# Side-chain replacements in an antibody Fv against a general stress protein

The target is a general stress protein from Bacteroidota.

Target sequence: MNWIPLTSENQLQEIITGSAEAPVMIFKHSTRCSISSTALSRLERNWNESEMAIKTVYLDLLAYRPVSAQIENLLHVEHQSPQAILIKNGKSIWDGSHYDIQYDAIKKALGK

Starting Fv, with heavy and light chains each numbered sequentially: VH: QITLKESGPTLVKPTQTLTLTCTVSGFSLTEYAVHWIRQPPGKALEWLGVIDTEGKKYYNAAFMSRLTITKDNSKNQVVLTMNNMDPVDTATYYCARTGELSFAFAYWGQGTLVTVSS VL: DIQMTQSPSSLSASVGDRVTITCKASQDVVDYLAWYQQKPGKAPKLLIYDASNRATGVPDRFSGSGYGTDFTFTISSLQPEDIATYFCQQAEGLPLTFGQGTKLEIK

This is the structural model for those sequences.
């Protein structure tokens, strides 16, 4: 997987706008939390690039709390830690937290 | 260095409330979730629930109406409360923690046998 | 809920034998499958996680394999200290669920 780091609110706006061209997945990672590290590892291990040619974006929740807060405001998704959010046409079409963050769930949400 | 230990009563009468405390050492409850699991004598392990690092609670639906899990991060304690105990709830109760990149249980308390009897 | 079914329920084998235990999940659990050893009066001990990874300090004679719904646990050369009950656990989703166990005895 090729993670794009999300580090600013301007970049978040660009990502949301760009989701009109192709779906984007944001993974909100809590770097000190074992649940978050496990969810990330499981996602990376099962990710099949030939099935899932979408932009994958990584947010460090501890380093960029204002960006995390802006995700909730702009996408209307209650904050969770960890959390994966699938964005299409500027809107959240699926989100999952903790034990719900799974490759097959994201694939199903995209209709694949 | 990682330890978990269950403490509480070993004998409970039917209809009473069970309260068990898991005291942990060697890791932070802000980094790892602690699960509660029980084993009736001679039977399979049953997962009861978990409180995650953020304090969100997940319960097995079979016990959800009677079950509460809470924690105190500063005291290194996770508390199981189970209402309306019945003789079928007689079991060894364990608290357990996962490994670093897995939801498998690498660390277990020694367990405490709770007998529910008149 | 994902049901875990083990086979056999019990078995008896000699020191040095290869022992194989199987576990079937009612739904796809990918490779999120763990194996435990439990001796009477003791807490379970993790042997294998993610279907095939040995936990720290676990001897090489213990191994696991499988993907999806069908999983296998193997002891390549049974030792006297391996008398225990062995069981699987799926770690794919909540509620976490366990197999009923396989009681291993030595002839």
């Amino acid at each position: 997987m090729n993670w794009i780091p999300l580090t600013s609110e301007n970049q978040l706006q660009e990502i949301i706008t760009g989701s009109a061209e192709a779906p984007v997945m944001i993974f909100k990672h809590s770097t000190r939390c074992s649940i978050s590290s496990t969810a990330l590892s499981r996602l990376e291990r099962n990710w099949n690039e030939s099935e899932m040619a979408i932009k994958t974006v990584y947010l460090d929740l501890l380093a960029y709390r204002p960006v995390s807060a802006q995700i909730e405001n702009l996408l209307h998704v209650e904050h969770q830690s960890p959390q994966a959010i699938l964005i299409k046409n500027g809107k959240s079409i699926w989100d999952g937290s903790h034990y719900d963050i799974q490759y097959d769930a994201i694939k199903k949400a995209l209709g694949k | 260095q990682i330890t978990l230990k269950e403490s509480g009563p070993t004998l409970v009468k039917p209809t009473q409330t069970l309260t068990l405390t898991c005291t942990v050492s060697g890791f932070s409850l802000t980094e790892y979730a602690v699960h509660w699991i029980r084993q009736p004598p001679g039977k399979a392990l049953e997962w009861l629930g978990v409180i995650d690092t953020e304090g969100k609670k997940y319960y097995n639906a079979a016990f959800m109406s009677r079950l509460t899990i809470t924690k105190d991060n500063s005291k290194n304690q996770v508390v199981l409360t189970m209402n309306n105990m019945d003789p079928v709830d007689t079991a060894t109760y364990y608290c357990a923690r996962t490994g670093e990149l897995s939801f498998a249980f690498a660390y277990w308390g020694q367990g405490t046998l709770v007998t529910v009897s008149s | 809920d994902i049901q875990m079914t083990q086979s056999p329920s019990s078995l008896s084998a000699s020191v040095g034998d290869r022992v194989t235990i199987t576990c079937k999940a009612s739904q796809d659990v990918v490779d999120y499958l763990a194996w435990y050893q439990q001796k009477p009066g003791k807490a379970p001990k993790l042997l294998i996680y993610d279907a095939s990874n040995r936990a720290t300090g676990v001897p090489d004679r213990f191994s696991g394999s499988g993907y999806g719904t069908d999983f296998t646990f193997t002891i390549s050369s049974l030792q006297p200290e391996d008398i225990a009950t062995y069981f699987c656990q799926q770690a794919e989703g909540l509620p976490l669920t366990f197999g009923q166990g396989t009681k291993l005895e030595i002839k």

Every structure and binding effect described here is computed rather than measured.

## 1. Light L96→F

Light L96, in CDR-L3, has no steady contact with the target. The predicted outcome of L96→F is a large gain in binding. The new ring rests against target Y99, probably because phenylalanine reaches an aromatic surface that leucine falls short of. This design becomes the parent.

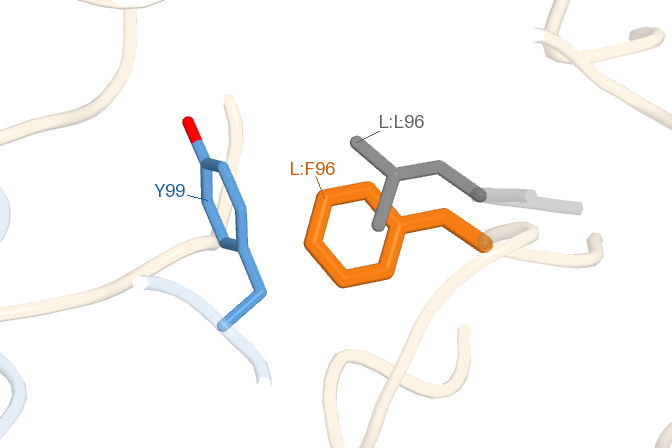
Light L96→F beside target Y99, with the old side chain in gray, the new one in orange and target residues in blue. Only one of the repeated predictions is pictured each time, with dashes for its possible hydrogen bonds; the discussion ignores those that don't recur across predictions.

## 2. Heavy F103→W

Heavy F103, in CDR-H3, sits among target I35, T38, R42 and Y99. Under F103→W, modelled binding is impaired. Tryptophan touches the same residues and new contacts form elsewhere, but light F96 loses its packing against target Y99. The larger ring may disturb the fit around that shared tyrosine. The parent keeps phenylalanine.

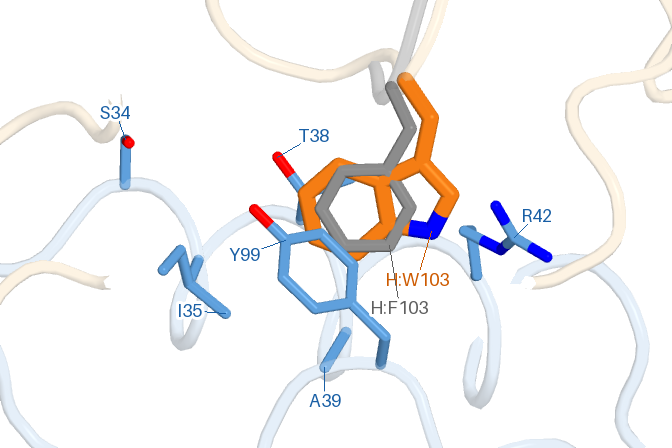
Heavy F103→W among target I35, T38, R42 and Y99.

## 3. Light Y32→I

Light Y32, in CDR-L1, lies against target R42 and hydrogen-bonds to target N46. Y32→I is predicted to weaken binding sharply. The complex cannot be modelled with confidence, so there are no new contacts to read. Presumably isoleucine gives up the ring and hydroxyl while offering this polar, basic patch nothing in return. Tyrosine stays.

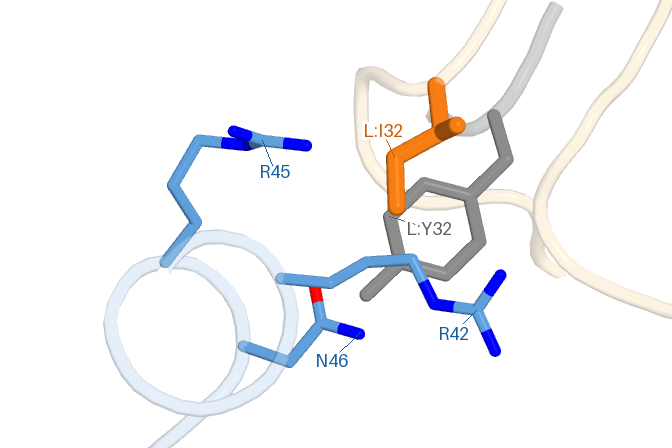
Light Y32→I with target R42, R45 and N46.

## 4. Heavy D52→Y

Heavy D52, in CDR-H2, touches target H98 and hydrogen-bonds to it. The computed effect of D52→Y on binding is strongly detrimental. Tyrosine contacts target I35, H98 and Y99, but the original hydrogen bond is gone, and heavy Y58 also loses its hold on H98. A new bond from heavy E54 to that histidine apparently cannot compensate. The bulky ring likely disrupts a well-fitted polar arrangement, and the parent stands.

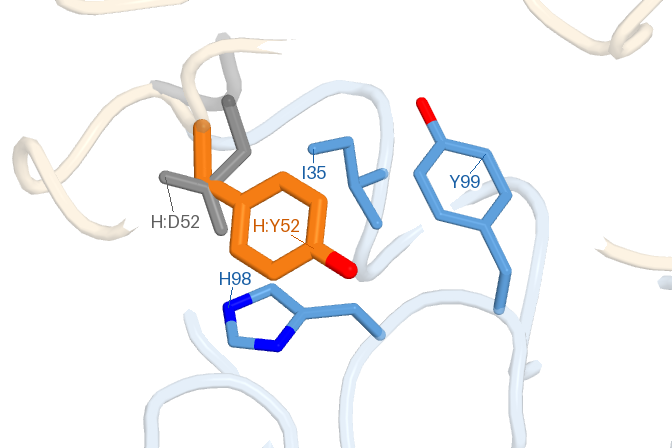
Heavy D52→Y near target I35, H98 and Y99.

## 5. Light D31→R

Light D31, in CDR-L1, forms a salt bridge with target R45. The predicted outcome of D31→R is no real change in binding. Arginine lies against target R45 despite their like charges and hydrogen-bonds to target N46, while light D50 stops packing against R45. Gains and losses may roughly cancel. The replacement is not carried forward.

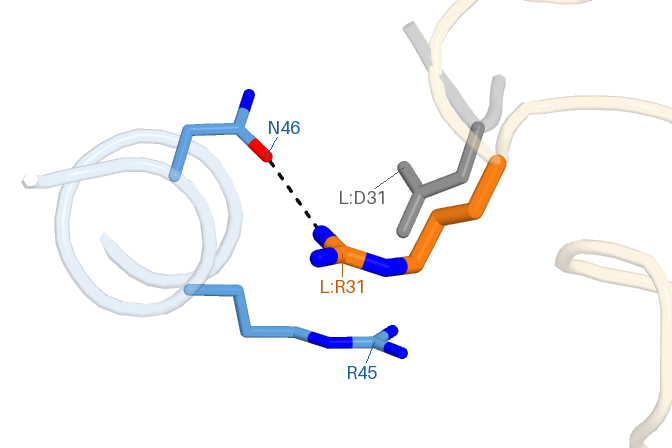
Light D31→R beside target R45 and N46.

## 6. Light E92→K

Light E92, in CDR-L3, hydrogen-bonds through its backbone to target R42 and Q102. Under E92→K, predicted binding is improved. Lysine keeps those bonds, packs along target Q102 and forms a salt bridge with target D104. The close approach of light D28 to that same acidic residue also disappears. Better charge complementarity is the likely reason, and this design becomes the parent, with light F96 and K92.

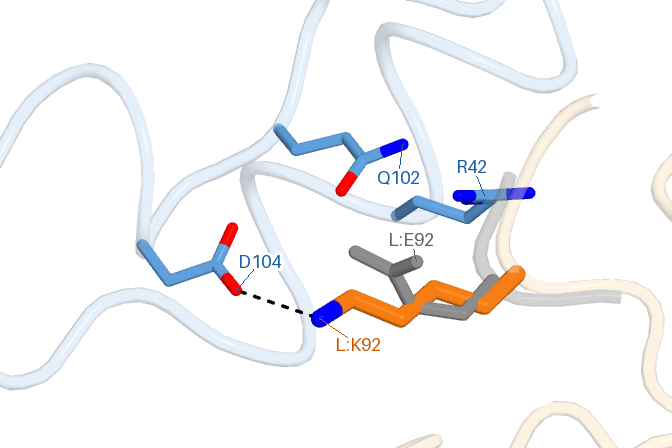
Light E92→K with target R42, Q102 and D104.

## 7. Light K92→D

Light K92 now pairs with target D104 and touches target Q102, alongside its backbone bonds. K92→D weakens modelled binding. Aspartate retains the backbone bonds and finds a salt bridge with target R42, but light D28 again sits close to target D104, and heavy S102 loses its backbone bond to target T38. Pairing with the target's acid seems more useful here than pairing with its arginine. Lysine stays.

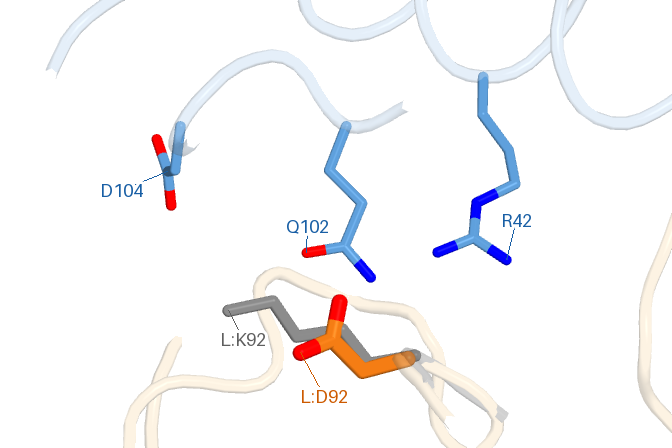
Light K92→D with target R42, Q102 and D104.

## 8. Heavy F103→Y

The ring of heavy F103 contacts target I35, T38, R42 and Y99. The predicted effect of F103→Y on binding is neutral. Tyrosine still packs against target T38, R42 and Y99, and exchanges packing against target I35 for a hydrogen bond to its backbone. The site appears to accommodate a hydroxyl more easily than tryptophan's fused ring. The parent is unchanged.

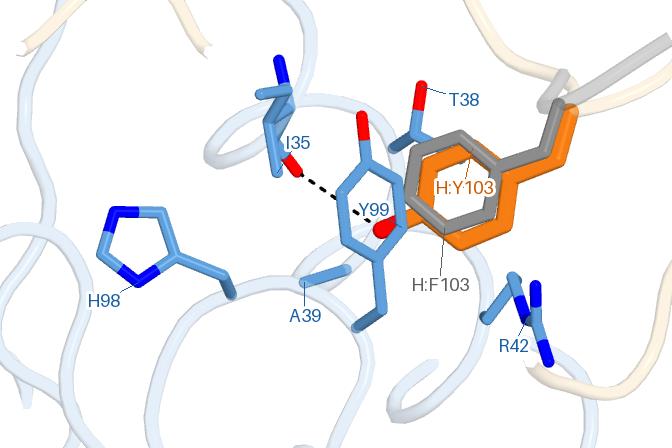
Heavy F103→Y among target I35, T38, R42 and Y99.

## 9. Heavy T53→D

Heavy T53, in CDR-H2, rests against target C33. The computed outcome of T53→D is a gain in binding. Aspartate touches the same cysteine, so the local contacts do not explain the gain. Elsewhere, heavy K56 hydrogen-bonds to target Q80 and heavy L101 reaches target S41, while heavy E31 and S102 each lose a backbone bond, to target S34 and T38 respectively. A small shift in how the heavy chain sits may be responsible. Heavy D53 joins light F96 and K92 in the new parent.

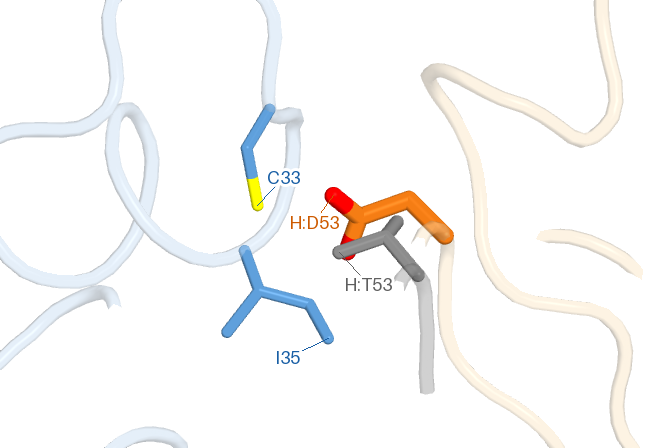
Heavy T53→D near target C33 and I35.

## 10. Heavy E54→K

Heavy E54, in CDR-H2, only grazes target S81. Under E54→K, predicted binding is preserved. Lysine lies against target S81 and hydrogen-bonds to it and to target S30. These bonds may do little more than repay the cost of ordering and desolvating a flexible side chain. The parent keeps glutamate.

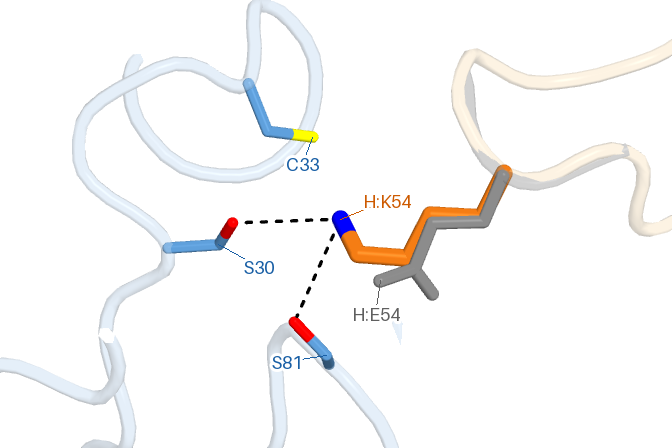
Heavy E54→K with target S30, C33 and S81.

## 11. Light Y32→D

In this parent, light Y32 packs against target R42 and N46 and hydrogen-bonds to the latter. Y32→D leaves computed binding essentially unchanged. Aspartate forms salt bridges with target R42 and R45, while heavy A33 gains packing against target I35, and light D31 against target R45. Charge pairing plausibly makes up for the lost ring, as isoleucine could not. Tyrosine is retained.

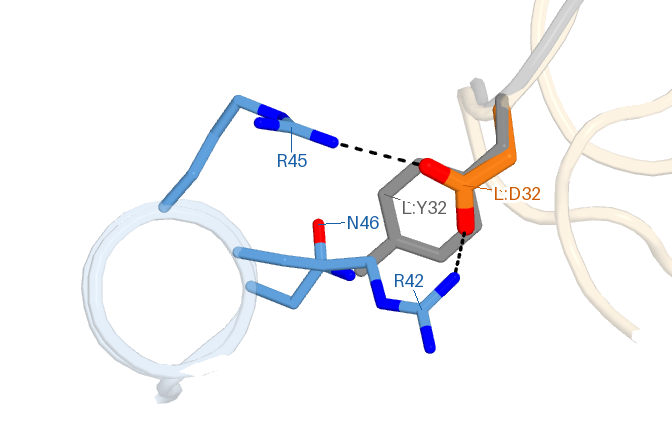
Light Y32→D beside target R42, R45 and N46.

## 12. Light L94→D

Light L94, in CDR-L3, leans on target Y99. The modelled effect of L94→D on binding is detrimental. Aspartate still touches that tyrosine but brings its charge close to target D100, and heavy Y58 loses contact with target Y99. Repulsion and poorer nonpolar packing probably both contribute. Leucine stays.

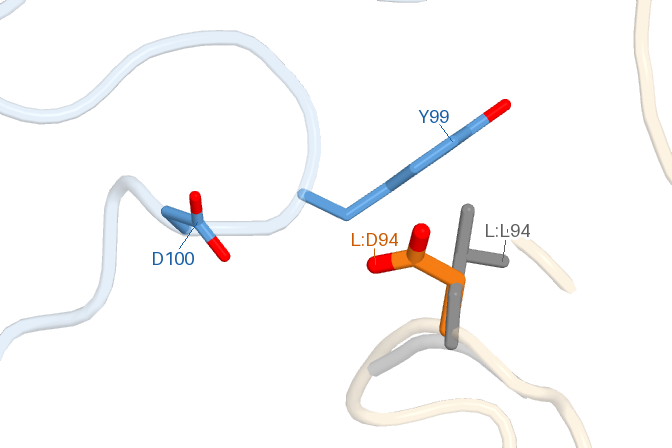
Light L94→D near target Y99 and D100.

## 13. Heavy Y32→W

Heavy Y32, in CDR-H1, sits against target S34. The predicted outcome of Y32→W is no appreciable change in binding. Tryptophan makes the same contact, and heavy E31 regains a backbone bond to that serine. Either ring seems sufficient to cover so small a residue. The parent stands.

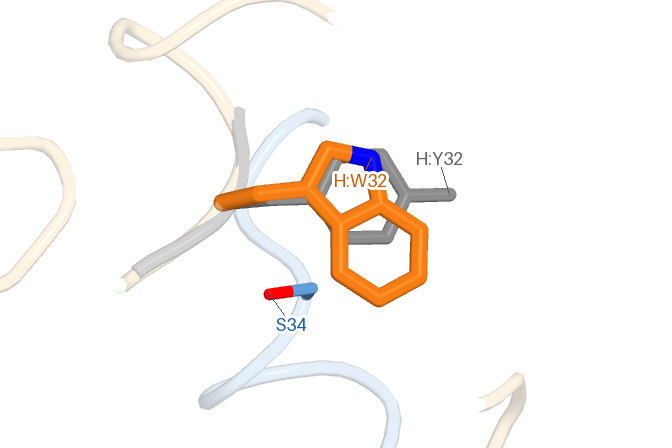
Heavy Y32→W beside target S34.

## 14. Heavy D53→F

Heavy D53 touches target C33 in the parent. Under D53→F, predicted binding is impaired. Phenylalanine also touches the cysteine, and heavy E31 recovers a backbone bond to target S34, so the contacts give no clear cause. With aspartate ahead of both threonine and phenylalanine, the position may prefer a small acidic side chain. Aspartate stays.

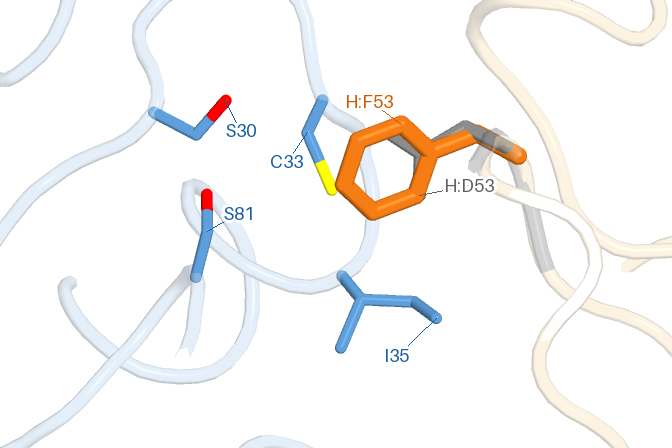
Heavy D53→F with target S30, C33, I35 and S81.

## 15. Heavy E31→T

Heavy E31, in CDR-H1, packs against target R32 and shares a backbone-to-backbone hydrogen bond with target S34. E31→T is expected to leave binding unchanged. Threonine loses the arginine contact but keeps the main-chain bond, suggesting that the glutamate side chain adds little. The replacement is not carried forward.

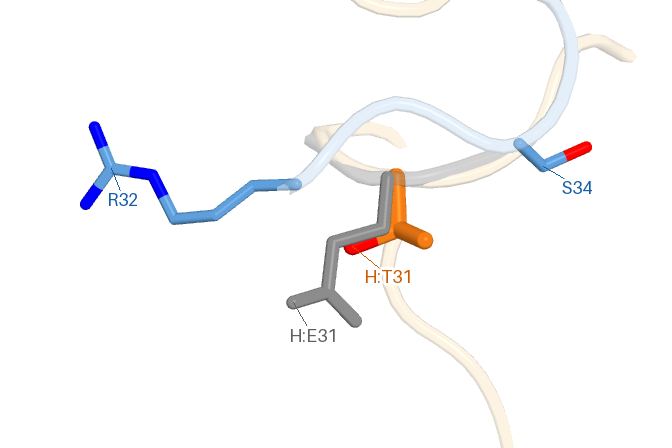
Heavy E31→T near target R32 and S34.

## 16. Light D31→G

Light D31 still forms its salt bridge with target R45. The computed effect of D31→G on binding is neutral. Glycine makes no lasting contact, and light D50 no longer packs against target R45. Since arginine is tolerated here too, the bridge looks dispensable, perhaps because water competes well for both charges. The parent is unchanged.

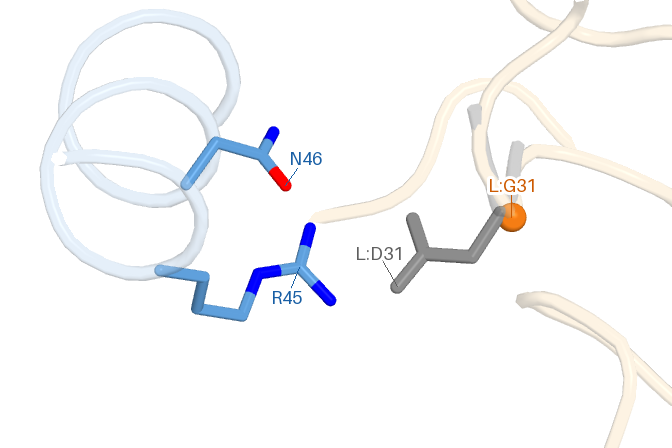
Light D31→G with target R45 and N46.

## 17. Light Y32→R

Light Y32 lies across target R42 and N46, with a hydrogen bond to the asparagine. The predicted outcome of Y32→R is a large loss of binding. Arginine touches target R42 and bonds to its backbone, but puts positive charge beside both target R42 and R45, and light D50 loses its packing against the latter. Repulsion is the likely cause, given that aspartate is tolerated here. Tyrosine stays.

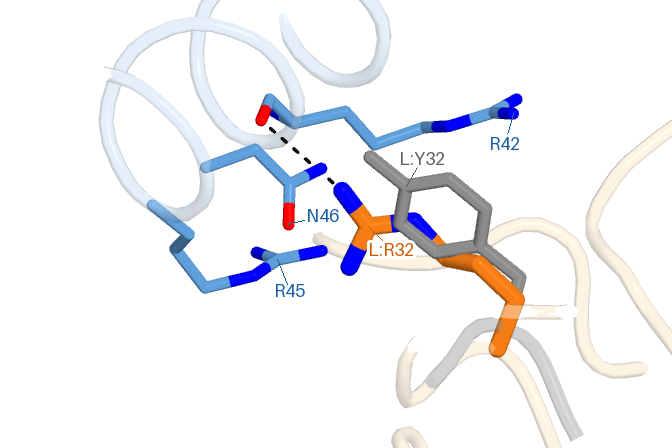
Light Y32→R beside target R42, R45 and N46.

## 18. Heavy L101→N

Heavy L101, in CDR-H3, rests on the helical target residues S37 and S41. Under L101→N, modelled binding is preserved. Asparagine keeps only the contact with target S41. These small polar residues probably offer leucine little hydrophobic reward, so little is lost. The parent keeps leucine.

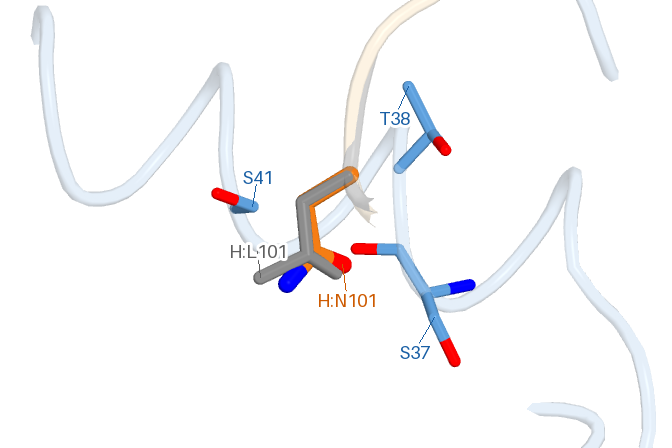
Heavy L101→N near target S37, T38 and S41.

## The best design and what the target favors

Design 9 is the best overall, combining light L96→F, light E92→K and heavy T53→D. It is predicted to bind far better than the start, and its interface is modelled with confidence.

Final Fv: VH: QITLKESGPTLVKPTQTLTLTCTVSGFSLTEYAVHWIRQPPGKALEWLGVIDDEGKKYYNAAFMSRLTITKDNSKNQVVLTMNNMDPVDTATYYCARTGELSFAFAYWGQGTLVTVSS VL: DIQMTQSPSSLSASVGDRVTITCKASQDVVDYLAWYQQKPGKAPKLLIYDASNRATGVPDRFSGSGYGTDFTFTISSLQPEDIATYFCQQAKGLPFTFGQGTKLEIK

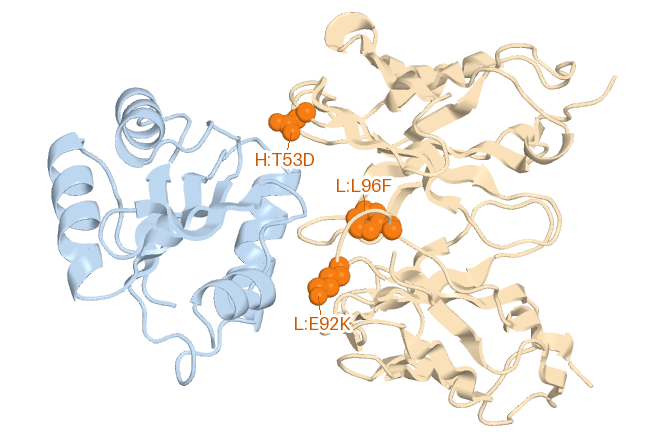
The whole final complex, with the target in pale blue, the Fv in pale orange and the side chains that differ from the start as orange spheres.

The predictions favor aromatic and nonpolar packing around target Y99: phenylalanine at light 96, leucine at light 94, and phenylalanine or tyrosine at heavy 103. Alongside, they favor aspartate at heavy 52, which hydrogen-bonds to target H98 as heavy Y58 does, and aspartate at heavy 53, for less evident reasons.

They also favor matching charge locally. Light 92 does best with lysine, facing target D104, whereas light 32 takes tyrosine or aspartate against target R42 and R45. Heavy 31, 32, 54 and 101 and light 31 tolerate the replacements tried, without predicted benefit.

The computed losses argue against tryptophan at heavy 103, bulky rings at heavy 52 or 53, acids at light 92 or 94, and isoleucine or arginine at light 32.